Interviewer: A tryptophan on a strand lies among the aromatic residues of this site, on an SRPBCC domain-containing protein from Arthrobacter.

The target is: MSQAPDAFGELTRDGDAVDVRLTMNYDVAAENLWQAITTASHLASWFATVEGELTEGGRCHVVFNEDNPEQRINGTIEECVTAQRLVLGWEMESHPDSTVIAELSDAGSPGSGPGTTLVLEHLRMRDDTAAAYAAGWQAYLEALEGHLAGRTDIKDRWETRWQALLPVYLHSVSELQH

The starting minibinder is: MSEFREFLREVLRILAELYYKRNGLEFEFDEEPAEDVIDELEEKLPKPGPMHSAFYIAEKAREYIEKLR

What kind of evidence do we have?

Designer: All structures and binding outcomes here are computed predictions, with nothing measured experimentally.

Interviewer: Binder P50, in a loop, touches target A139, Y140, W158 and W162. What does P50M do?

Designer: It is predicted to be deleterious. Methionine trades those partners for target N65, so proline's compact ring probably seats the loop better.

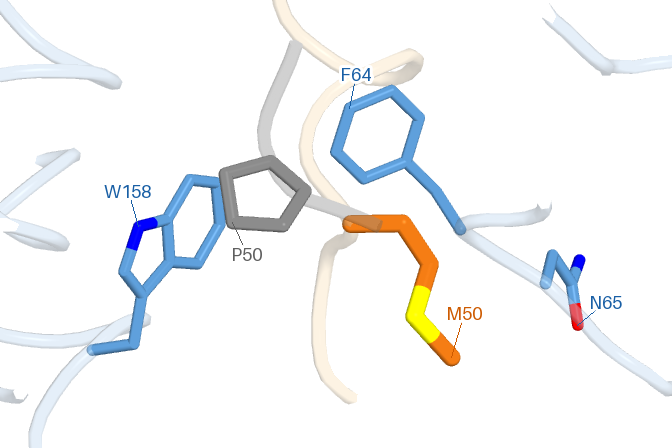
P50M beside target F64, N65 and W158, with the old side chain gray, the new orange and the target blue. Only one of the repeated predictions is pictured each time, with dashes for its possible hydrogen bonds; only those that persist from model to model count as bonds in the text.

Interviewer: And L18V? This first-helix leucine meets target D127, D128 and V173.

Designer: That is predicted to be strongly deleterious. Valine touches target S174 instead, and seems too short to span leucine's partners.

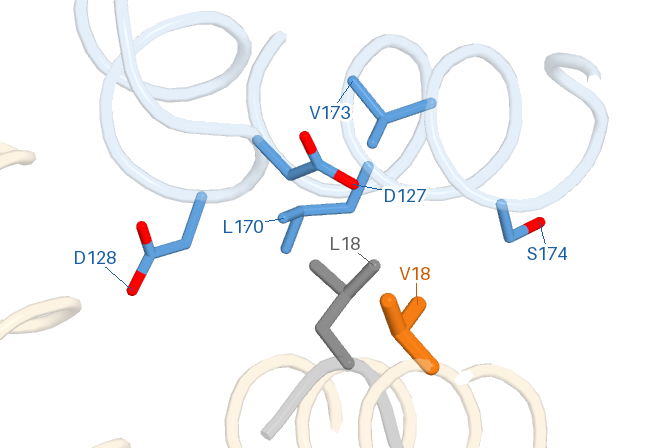
L18V near target D127, D128, V173 and S174.

Interviewer: What about L45E+F55I? L45 rests against target W162, and F55 against M92 and T129.

Designer: The pair is predicted to be deleterious. Glutamate finds no steady partner, and isoleucine shifts to target Y133. Either could cost hydrophobic contact.

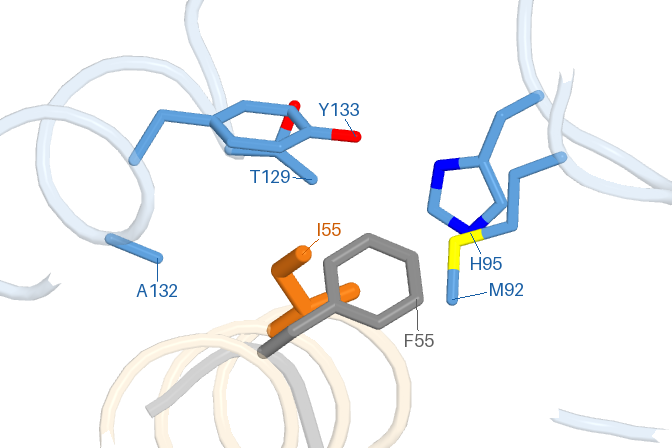
F55I near target M92, T129 and Y133.

Interviewer: Binder F7 contacts target W162, Q163 and P167, while Y19 has no steady partner. How does F7Y+Y19F fare?

Designer: A strongly deleterious effect is predicted. Y7 hydrogen-bonds to target Q163's backbone but leaves W162, and F19 meets target D128. The new bond may not repay the lost aromatic contact.

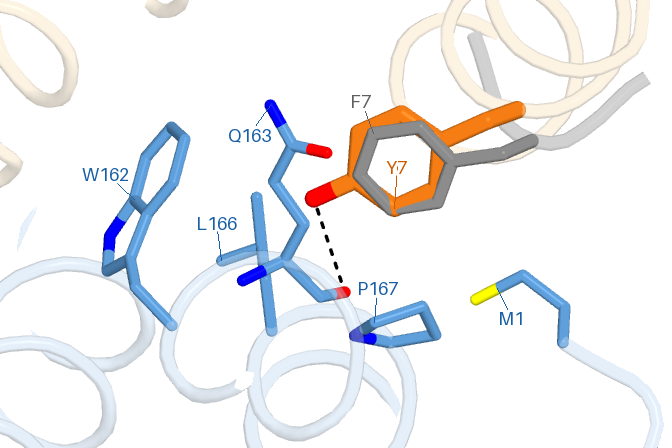
F7Y beside target W162, Q163 and P167.

Interviewer: In the loop, P48 touches target F64 and N65, and G49 grazes Y140 and W158. What of P48M+G49A?

Designer: It is predicted to be beneficial and becomes the best design so far. M48 only brushes the target, but A49 nestles against F64 and Q71, its backbone hydrogen-bonding to Q71. That may anchor the loop, though the swaps come together.

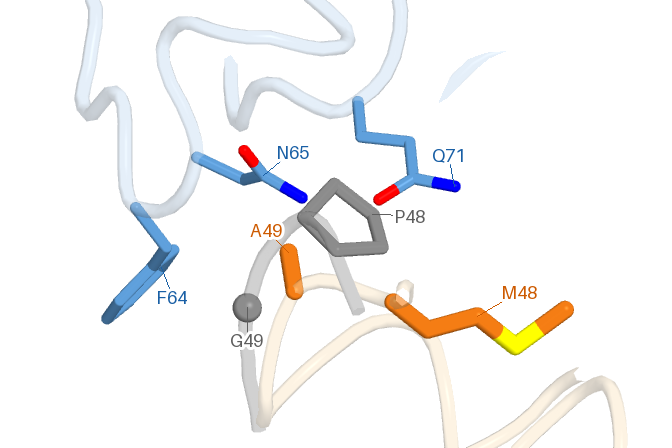
P48M+G49A beside target F64, N65 and Q71.

Interviewer: From there, F7V+L15N+L18R? F7 now touches target W162, Q163, L166 and P167; L15 meets D128 and L170; L18 meets D127 and V173.

Designer: This design is predicted to be strongly deleterious. The pose shifts, and although R18 forms a salt bridge with target D127, these positions lose W162, L170 and V173. Thinner hydrophobic packing is the likely cost.

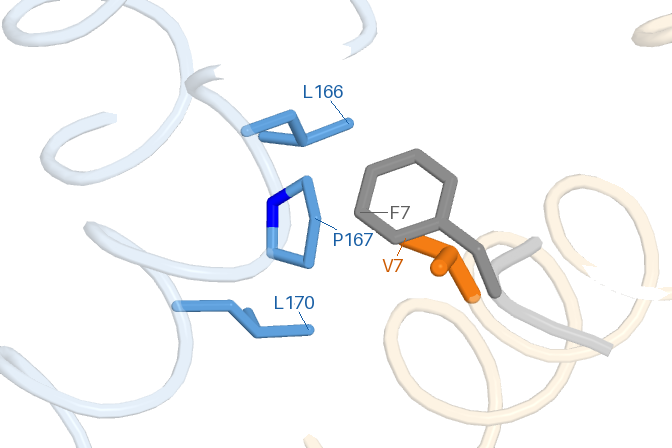
F7V near target L166, P167 and L170.

Interviewer: And Y19E+R22H+M51I? Y19 hydrogen-bonds to target D128, R22 pairs with D127, and M51 lies among F64, W90, Y133, W137 and Y140.

Designer: The prediction is strongly deleterious. The hydrogen bond and salt bridge vanish, and I51 gains target M92 but misses W137 and Y140. Glutamate may also suit the target's aspartates poorly.

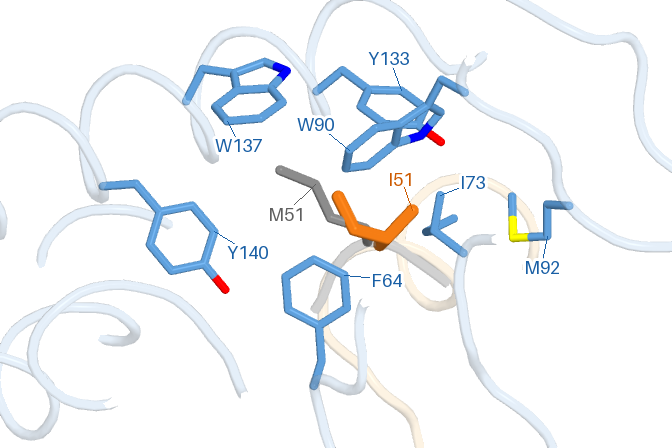
M51I among target F64, W90, M92, Y133, W137 and Y140.

Interviewer: What about K21L+A49T? K21 grazes target S174, and A49 holds F64 and Q71.

Designer: Together they are predicted to be strongly deleterious. L21 brushes target H178, while T49 keeps F64 but loses Q71. A branched side chain may crowd the loop.

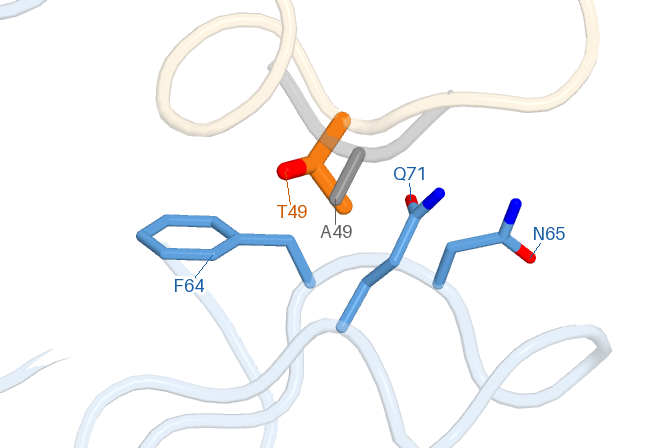
A49T beside target F64, N65 and Q71.

Interviewer: Then E10F+L18I+A49S? E10 touches target P167, L18 meets D127 and V173, and A49 meets F64 and Q71.

Designer: These are predicted to be deleterious. F10 adds no partner, I18 moves to target S174, and S49 loses Q71. The echoes of valine and threonine suggest that shape matters at binder positions 18 and 49.

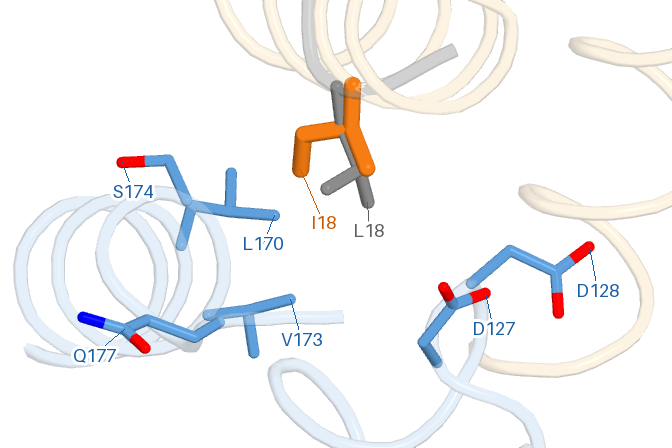
L18I near target D127, V173 and S174.

Interviewer: What does M51F do? The methionine sits in the target's aromatic pocket, its backbone hydrogen-bonded to Y133.

Designer: The swap is predicted to be beneficial and is carried forward. Phenylalanine loses that bond but keeps target F64, W90, Y133, W137 and Y140. A rigid ring probably fills the space between them better.

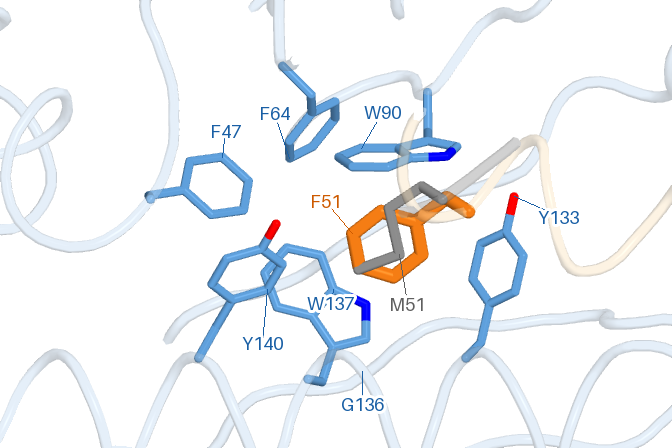
M51F among target F64, W90, Y133, W137 and Y140.

Interviewer: How about A16N+M48D+F51M? A16 has no steady contact, M48 skims target Q71, and F51 occupies the pocket.

Designer: That combination is predicted to be strongly deleterious. N16 remains unengaged, D48 grazes target W158 and E159, and M51 lacks the W90 contact. Losing the ring plausibly contributes, as might repulsion between the acids.

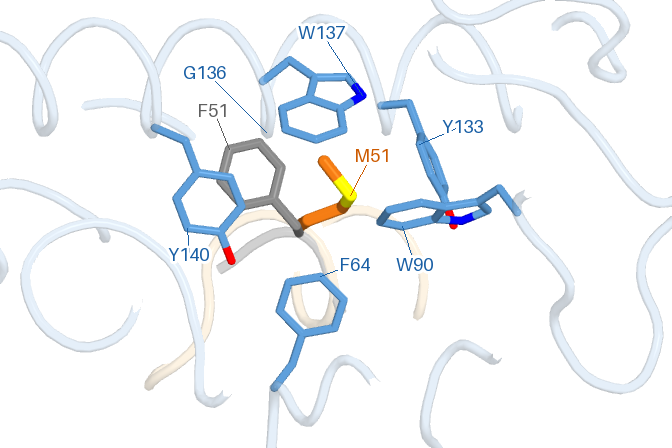
F51M among target F64, W90, Y133, W137 and Y140.

Interviewer: Binder I14 lies against target P167, L170 and H171. What happens with I14L?

Designer: It is predicted to be neutral, so the best design so far stands. Leucine keeps the same partners, apparently fitting equally well.

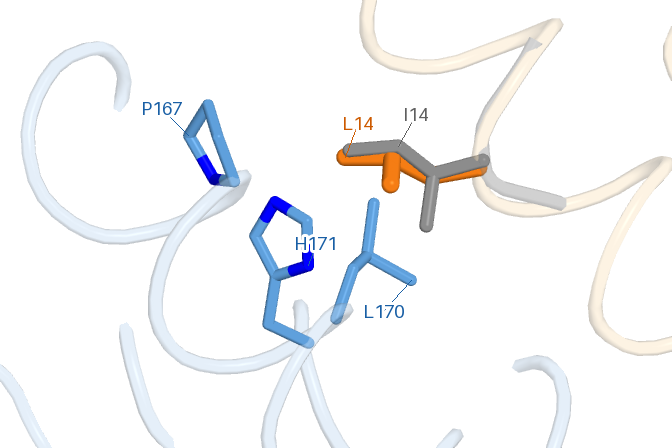
I14L beside target P167, L170 and H171.

Interviewer: And F7A+R22H+K47M? F7 covers target W162, Q163, L166 and P167, R22 pairs with D127, and K47's backbone bonds to N68.

Designer: They are predicted to be strongly deleterious. M47 keeps the backbone bond, but A7 merely skims target Q163 and H22 loses the salt bridge, making those two the likelier causes.

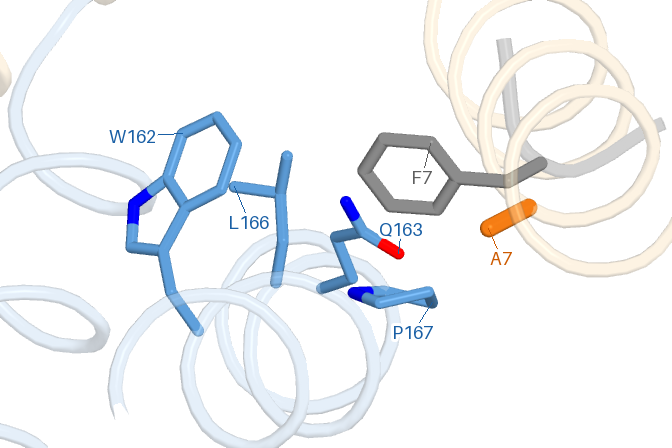
F7A near target W162, Q163, L166 and P167.

Interviewer: What of I14F+M48H, with I14 on target P167, L170 and H171, and M48 brushing Q71?

Designer: A deleterious result is predicted. F14 loses target P167, H48 engages E159, and binder A49 loses its hydrogen bond to Q71. Either the bulkier ring or a rearranged loop could be responsible.

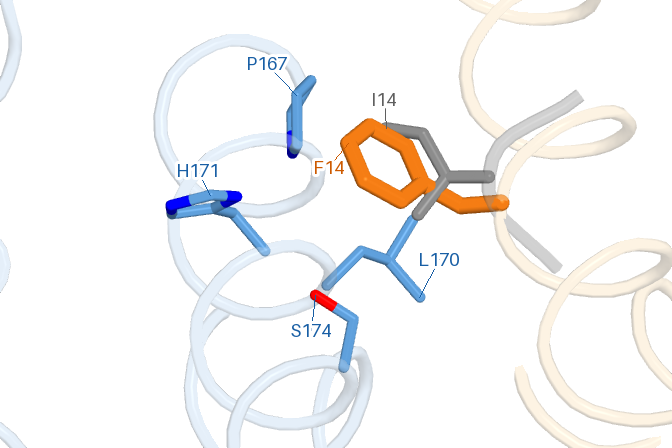
I14F beside target P167, L170 and H171.

Interviewer: And P33L+A49G+F51M? P33 has no steady partner, A49 touches target F64 and Q71, and F51 fills the pocket.

Designer: This is predicted to be strongly deleterious. L33 stays unengaged, G49 retains only the backbone bond, and M51 touches the same aromatics. Removing both methyl and ring probably loosens the fit, though replacing proline may matter too.

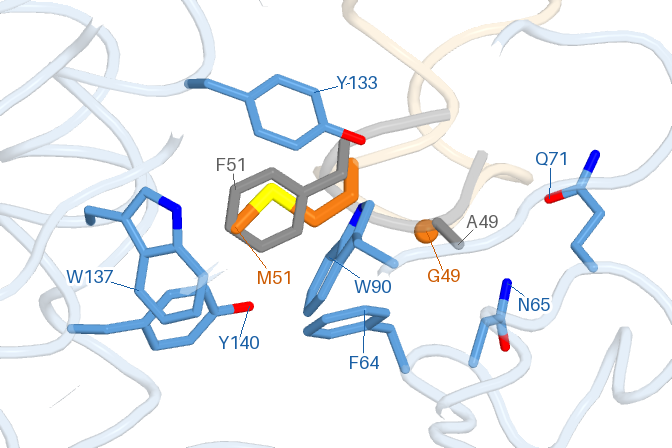
A49G+F51M near target F64, Q71, W90 and Y133.

Interviewer: What about F4Y+I14L+H52F? F4 touches target Q163; I14 meets P167, L170 and H171; H52 meets Q71, R72 and M92.

Designer: The set is predicted to be beneficial, and all three are kept. Y4 retains target Q163, L14 drops H171, and F52 adds I73. Since I14L alone is predicted to be neutral, F52's extra hydrophobic contact is a plausible cause, but Y4 may contribute.

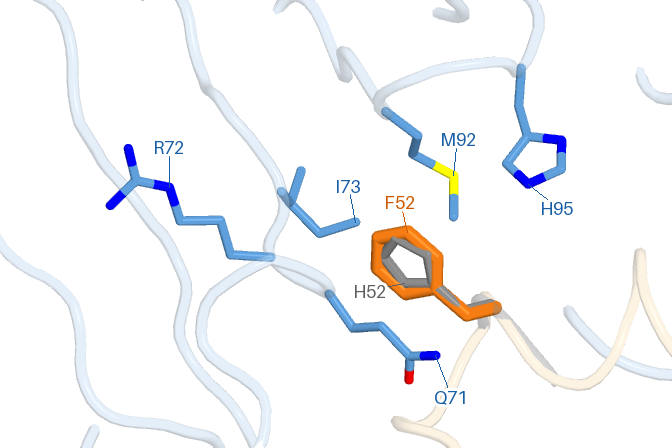
H52F beside target Q71, R72, I73 and M92.

Interviewer: And F7M+E10A? F7 still covers target W162, Q163, L166 and P167, and E10 touches P167.

Designer: The pair is predicted to be deleterious. M7 loses target W162 and L166, and A10 has no steady contact. Methionine seemingly cannot match the ring's breadth.

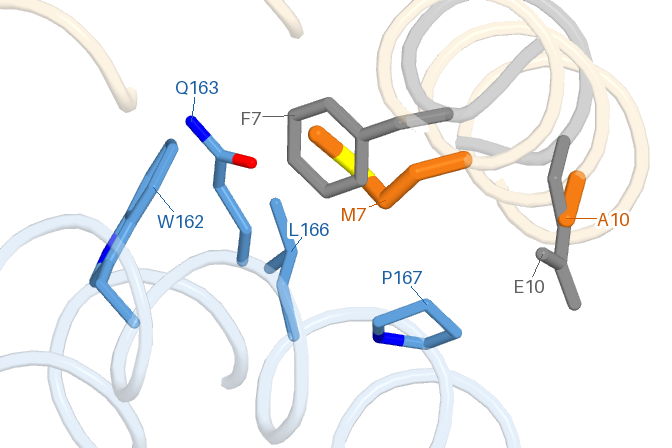
F7M+E10A near target W162, Q163, L166 and P167.

Interviewer: Which design is best overall?

Designer: The one carrying F4Y+I14L+P48M+G49A+M51F+H52F. It is predicted to be far better than the start, with a confidently modelled interface.

Its sequence is: MSEYREFLREVLRLLAELYYKRNGLEFEFDEEPAEDVIDELEEKLPKMAPFFSAFYIAEKAREYIEKLR

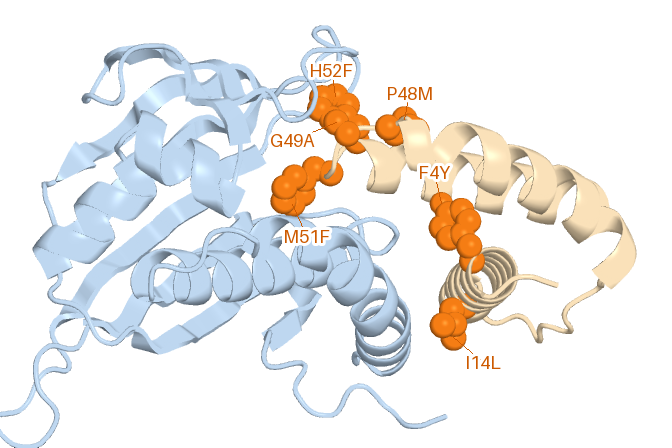
The final complex, with the target pale blue, the binder pale orange and side chains changed from the start as orange spheres.

Interviewer: So what does this target want from a binder?

Designer: The predictions favor phenylalanine at binder position 51, in the aromatic pocket around target W90, preceded by a small alanine at 49 and proline at 50. Binder F52 and F55 extend that hydrophobic surface over target M92.

Along the binder's first helix, they favor phenylalanine at 7 against target W162, leucine or isoleucine at 14 against L170, leucine at 18 reaching V173, and arginine at 22 pairing with D127.

They disfavor methionine at 50 and valine at 18. On evidence from combined swaps, they also argue against replacing binder F7 or R22, or putting serine or threonine at 49.